# Shaping a minibinder for FliW

A tryptophan in a loop near the N-terminus of FliW, a flagellar assembly factor from Paenibacillaceae, marks the site for this 64-residue helical binder.

Target: MKVDTIAWGSFEITEDQITVFEQGLPGFETLRKFTIIPINDELPFLIMQSLEQREISFLVAEPFLFYPDYEWDLPEAVQQELQIKGESDVAVFAIITTSHEAAASTINLLAPIVLNRSGRLGKQHILHDSQYTSRHPLLRLSAEPGLAE

Starting binder: LSEILKRIEEAFEDLGFDPDNVSDDEKEELAEHLGIENEDQFMFLLNIWLIIYEWRRRNGNYSQ

Predicted complex (target, then binder):
Amino acid sequence: MKVDTIAWGSFEITEDQITVFEQGLPGFETLRKFTIIPINDELPFLIMQSLEQREISFLVAEPFLFYPDYEWDLPEAVQQELQIKGESDVAVFAIITTSHEAAASTINLLAPIVLNRSGRLGKQHILHDSQYTSRHPLLRLSAEPGLAE
Amino acid sequence: LSEILKRIEEAFEDLGFDPDNVSDDEKEELAEHLGIENEDQFMFLLNIWLIIYEWRRRNGNYSQ
Repeated sequence: MKVDTIAWGSFEITEDQITVFEQGLPGFETLRKFTIIPINDELPFLIMQSLEQREISFLVAEPFLFYPDYEWDLPEAVQQELQIKGESDVAVFAIITTSHEAAASTINLLAPIVLNRSGRLGKQHILHDSQYTSRHPLLRLSAEPGLAE
Repeated sequence: LSEILKRIEEAFEDLGFDPDNVSDDEKEELAEHLGIENEDQFMFLLNIWLIIYEWRRRNGNYSQ
């Protein structure tokens, strides 16, 4: 099927590339159908595009690639909502807030996007009482010599 | 999807602009070179391209 977007033009997807967010997203509760597509296979970045409003597009990434210690327990109620039957079903993305300075860009670790890959269901899950925030630096300064280690 | 980001890369090369120091005037020239009239669309795409550019520099050659 053809997807028409403001930011990315038009592109083709198959029905198995559609993920349903039955409760939408916080702030976008009426948008239920999204596609999540890698920008390319060599980058850790993906586009989460609404199929219902062509101007709504998010940059996302797998947060574990940027914060390897990122960890939390998925509540059983959310597992049941998403019909998750095992850990291999689970995919996790986080929304990136872009900036005109790339170093000022942030990743939302407080509210990950949780998907059941085989069931093609998703939810933006808020980690209440966690140490995470909605504005972690995306591009950390890991190469600060003399201060690292 | 990567086609538009490759066009941005080529525009930087064609115009000779430095991705580390892009002025507001240079951003306008990039948008004109690319034929992108929607400022919100252009800035969203440019910011994504700049994130990828900086990420690649920090990770060396992560598959280009």

That tryptophan, the target's Trp8, meets the binder's N-terminus and its first and third helices. The third helix continues across a largely hydrophobic surface toward the target's Leu139. All structures and binding changes here are computational predictions, not observations.

Each variant carries one binder edit and is compared with the template, the best design so far.

## 1. p.Leu50Trp

What happens to binding with p.Leu50Trp? Very little, by prediction. In the third helix, Leu50 grazes the target's His100 and Ala102. Tryptophan settles against His100, and the binder's Ser2 gains contact with the target's Ile39, without a net benefit. The template stays.

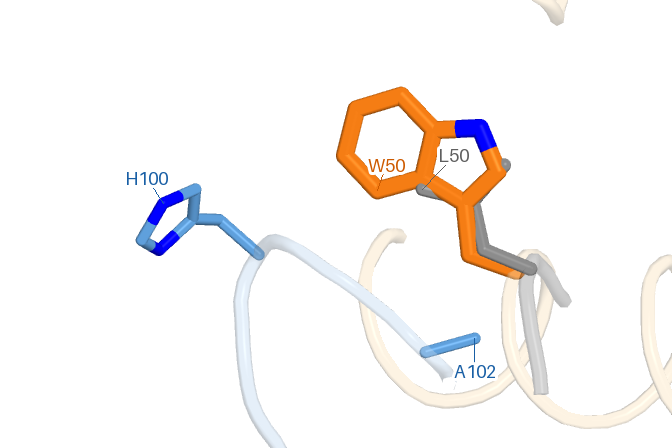
Close-up of p.Leu50Trp with His100 and Ala102, showing the old side chain in gray, the new one in orange and target residues in blue. The close-ups each come from a single predicted structure, whose polar contacts are dashed; only those that persist from model to model count as bonds in the text.

## 2. p.Gln64Met

Is binding gained or reduced with p.Gln64Met? Neither, in the model. The binder's last residue makes no lasting target contact as glutamine or methionine. Although the binder's Arg58 now reaches the target's Leu141, the edit is dropped.

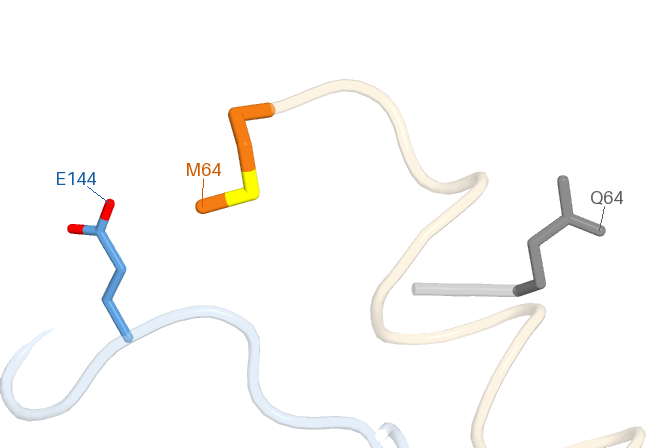
p.Gln64Met with the target's Glu144, the old binder overlaid on the new pose.

## 3. p.Ser2Asp

Is binding lost with p.Ser2Asp? No, it is predicted to be preserved. In the N-terminal loop, Ser2 brushes the target's Ile39 and Asn40, while aspartate hydrogen-bonds to Asn40. That bond may only replace bonds to water. The template keeps serine.

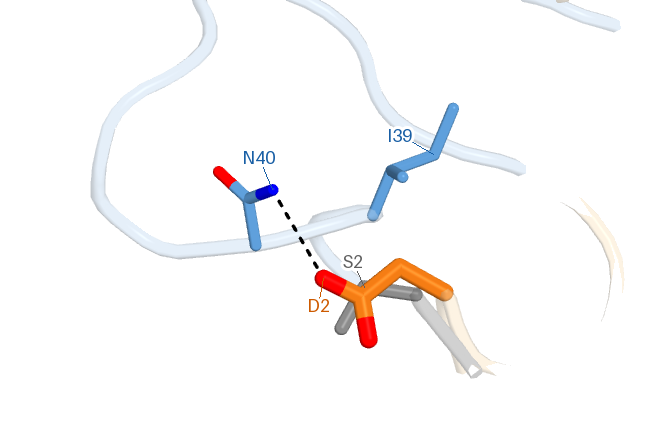
p.Ser2Asp with the target's Ile39 and Asn40.

## 4. p.Asn38Gln

Should p.Asn38Gln be considered a gain-of-binding variant? No, it is computed to be neutral. Both amides only skim the target's Ile6 from the loop before the third helix, so the extra length adds little. Asparagine stays.

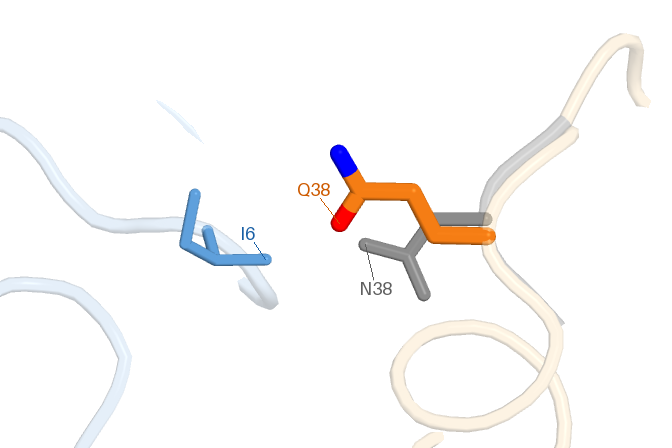
p.Asn38Gln with the target's Ile6.

## 5. p.Tyr62Asp

Is p.Tyr62Asp better, worse or the same as the template? About the same, by prediction. Neither ring nor carboxylate engages the target steadily from this tail position, which probably explains the tolerance. The edit is dropped.

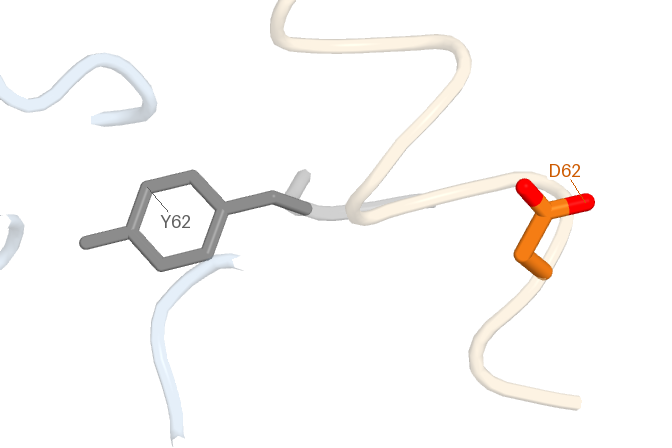
p.Tyr62Asp, the old binder overlaid on the new pose, with no target residue near enough to draw.

## 6. p.Ser63Asp

Does p.Ser63Asp leave binding intact? Yes, predicted binding is essentially untouched. Neither side chain at this tail position holds a target contact. The binder's Arg58 again picks up the target's Leu141 without benefit, and the template stays.

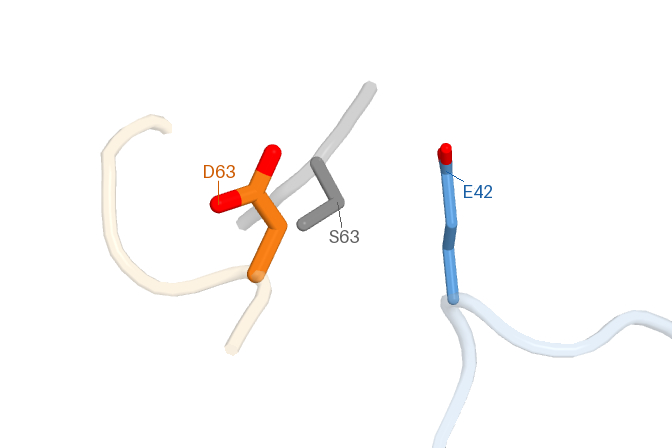
p.Ser63Asp with the target's Glu42.

## 7. p.Ser2Phe

What happens to binding with p.Ser2Phe? It is predicted to improve. Where serine only brushes the target, phenylalanine nestles against its Trp8, Ile37, Ile39 and Ile47. The binder's Ile52 also gains contact with Ile39. The ring probably shields a hydrophobic patch that serine and aspartate cannot cover. This variant becomes the template.

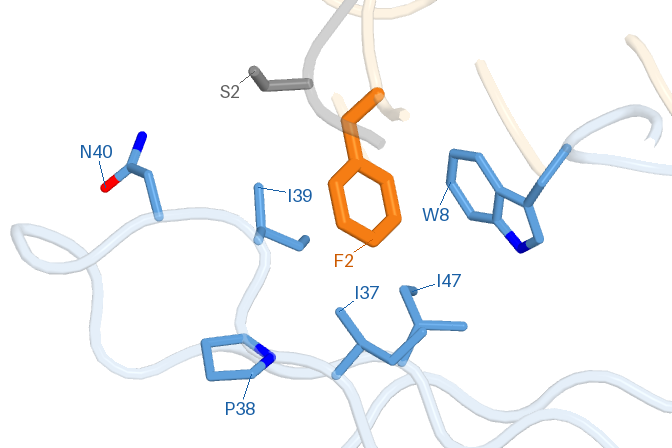
p.Ser2Phe with the target's Trp8, Ile37, Ile39 and Ile47.

## 8. p.Phe2Val

Is binding gained or reduced with p.Phe2Val? Reduced, in the model. Valine gives up the ring's contacts and only grazes the target's Ile39 and Asn40, much as serine does. Hydrophobicity seems insufficient without reach. Phe2 stays.

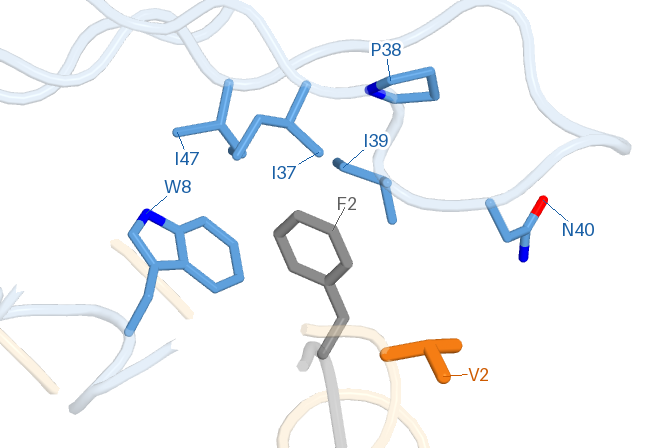
p.Phe2Val with the target's Trp8, Ile37, Ile39, Asn40 and Ile47.

## 9. p.Leu45Tyr

Is binding lost with p.Leu45Tyr? Yes, predicted binding declines. From the third helix, Leu45 rests against the target's Ala7 and Trp8. Tyrosine keeps both and adds a hydrogen bond to the Ala7 backbone. However, the binder's Leu5 loses Trp8, and its Gln41 no longer nestles against Ile6 and Ala7. The larger ring may crowd its neighbours away from the target, and the edit is dropped.

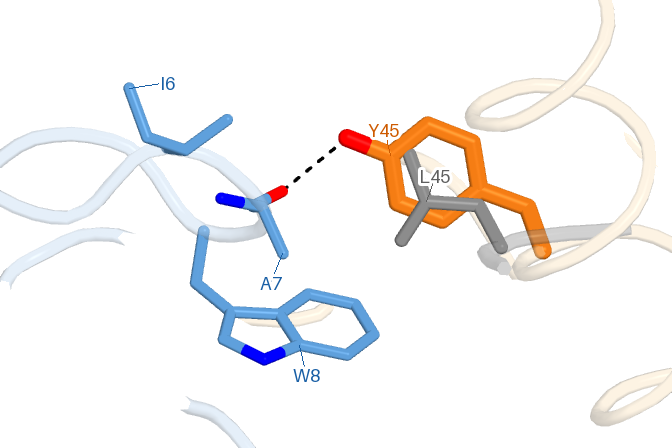
p.Leu45Tyr with the target's Ile6, Ala7 and Trp8.

## 10. p.Glu54Pro

Should p.Glu54Pro be considered a gain-of-binding variant? No, it brings a large predicted loss. Glu54 lies against the target's Ala102 and Leu139, and proline holds neither. The binder's Arg58 loses its contact and backbone hydrogen bond with Leu139, while its Ile52 loses the target's Leu43.

Proline lacks the amide hydrogen needed inside a helix, so it probably distorts the third helix. New contacts from the binder's Lys27 and Met43 to the target's His100 do not compensate. Glu54 stays.

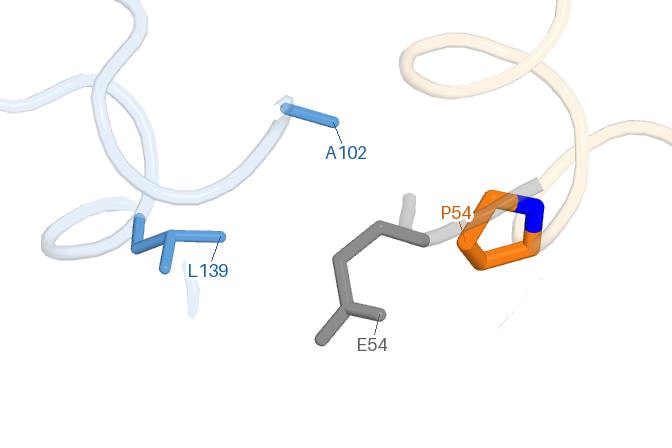
p.Glu54Pro with the target's Ala102 and Leu139.

## 11. p.Leu45Val

Is p.Leu45Val better, worse or the same as the template? Roughly the same, as modelled. Valine retains the target's Ala7 and Trp8. The binder's Phe44 gains the target's Phe58, while its Gln41 loses a hydrogen bond to the Ile6 backbone. The position seems to accept a smaller aliphatic side chain more readily than tyrosine. Leucine stays.

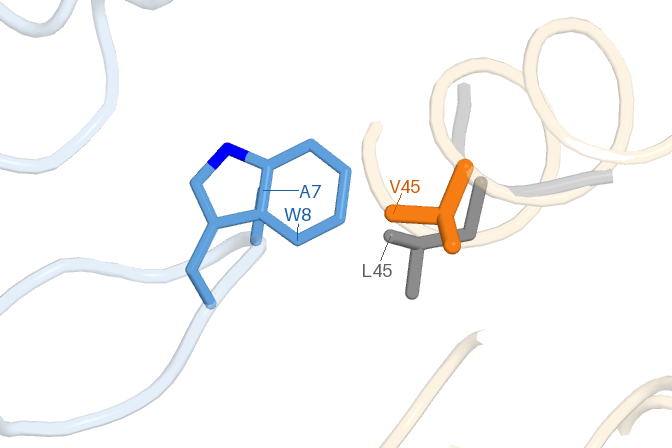
p.Leu45Val with the target's Ala7 and Trp8.

## 12. p.Arg56Phe

Does p.Arg56Phe leave binding intact? No, it is predicted to impair it. Both side chains touch the target's Leu43 from late in the third helix, so the contacts do not explain the decline. Arginine may better suit a partly exposed edge, and the template keeps it.

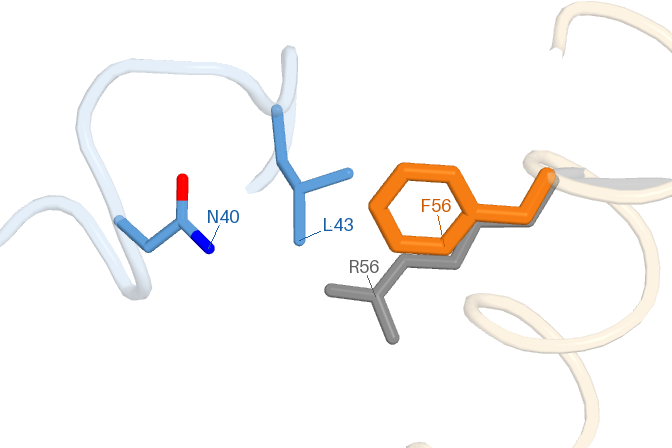
p.Arg56Phe with the target's Asn40 and Leu43.

## 13. p.Leu1Pro

What happens to binding with p.Leu1Pro? The prediction improves. In the template, Leu1 touches the target's Phe11 and Ile37. Proline keeps only Phe11, so added contact cannot account for the gain. At the chain's start it interrupts no helix, and its rigid ring may steady the loop carrying Phe2. This variant becomes the template.

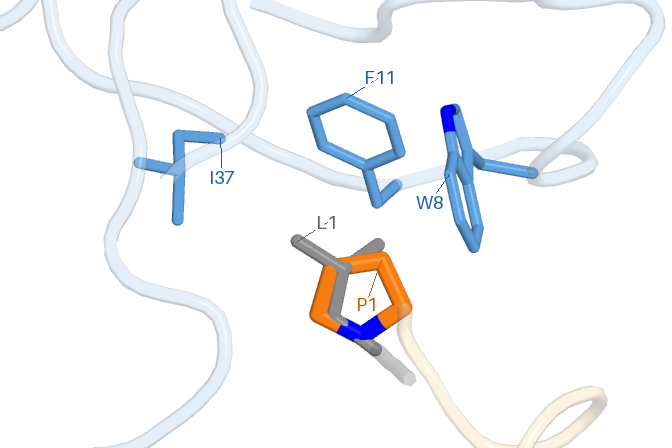
p.Leu1Pro with the target's Trp8, Phe11 and Ile37.

## 14. p.Phe2Leu

Is binding gained or reduced with p.Phe2Leu? Predicted binding is reduced. Leucine still reaches the target's Trp8, Ile39 and Ile47 but misses Ile37, and the binder's Pro1 loses the target's Phe11. The broader aromatic ring appears to fill the patch better and help seat its neighbour. Phe2 stays.

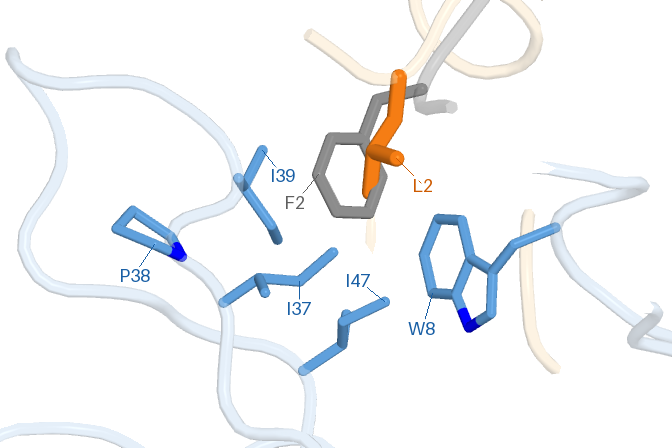
p.Phe2Leu with the target's Trp8, Ile37, Ile39 and Ile47.

## 15. p.Glu32Arg

Is binding lost with p.Glu32Arg? No, it is expected to hold. This second-helix position has no persistent target contact with either charge, which fits the neutral result. The template keeps glutamate.

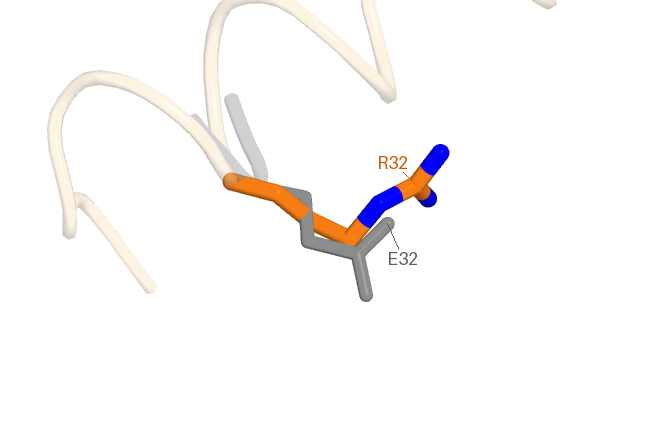
p.Glu32Arg, with no target residue near enough to draw.

## 16. p.Asn59Arg

Should p.Asn59Arg be considered a gain-of-binding variant? No, the prediction is about level. At the end of the third helix, Asn59 has no regular target partner, and arginine only brushes the target's Glu42. Opposite charges probably gain little from so glancing an encounter. The edit is dropped.

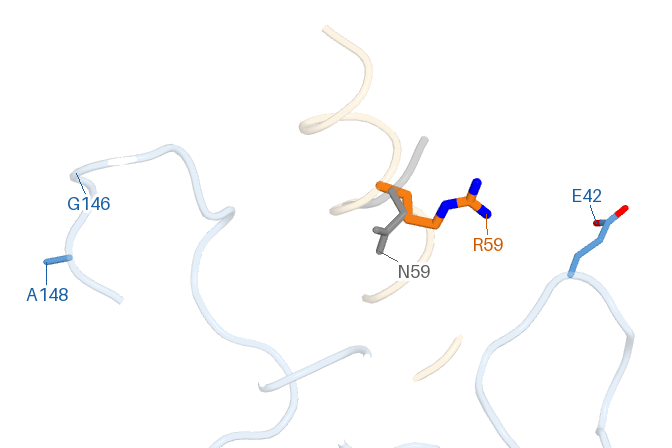
p.Asn59Arg with the target's Glu42, Gly146 and Ala148.

## What FliW wants from a binder

The best design is p.Leu1Pro+p.Ser2Phe, predicted to bind far better than the starting binder through a confidently modelled interface.

Final binder: PFEILKRIEEAFEDLGFDPDNVSDDEKEELAEHLGIENEDQFMFLLNIWLIIYEWRRRNGNYSQ

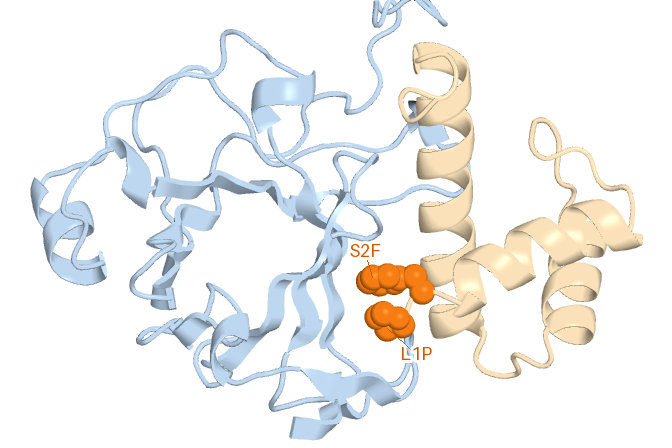
The final complex, with the target in pale blue, the binder in pale orange and the side chains that differ from the start as orange spheres.

The predictions favor hydrophobic cover around the target's Trp8. At binder position 2, phenylalanine spans Trp8, Ile37, Ile39 and Ile47 and outperforms the smaller residues tried. Position 1 favors proline over leucine, while position 45 accepts leucine or valine. The binder's Ile4, Leu5, Phe44 and Ile48 complete this cover, though none is varied here.

The third helix carries the rest of the modelled interface. Its Ile51, Ile52 and Trp55 gather around the target's Phe45, and its Glu54 lies against Ala102 and Leu139. Its polar Gln41 and Arg58 hydrogen-bond to the target backbone, the first at Ile6 and the second at Leu139 and Arg140. Of these binder positions, only 54 is tested.

The edits tried in the tail and at peripheral positions bring no predicted gain, and an added hydrogen bond does not ensure one. The predictions argue against shrinking Phe2, placing tyrosine at 45 or phenylalanine at 56 and, most strongly, putting proline into the third helix at 54.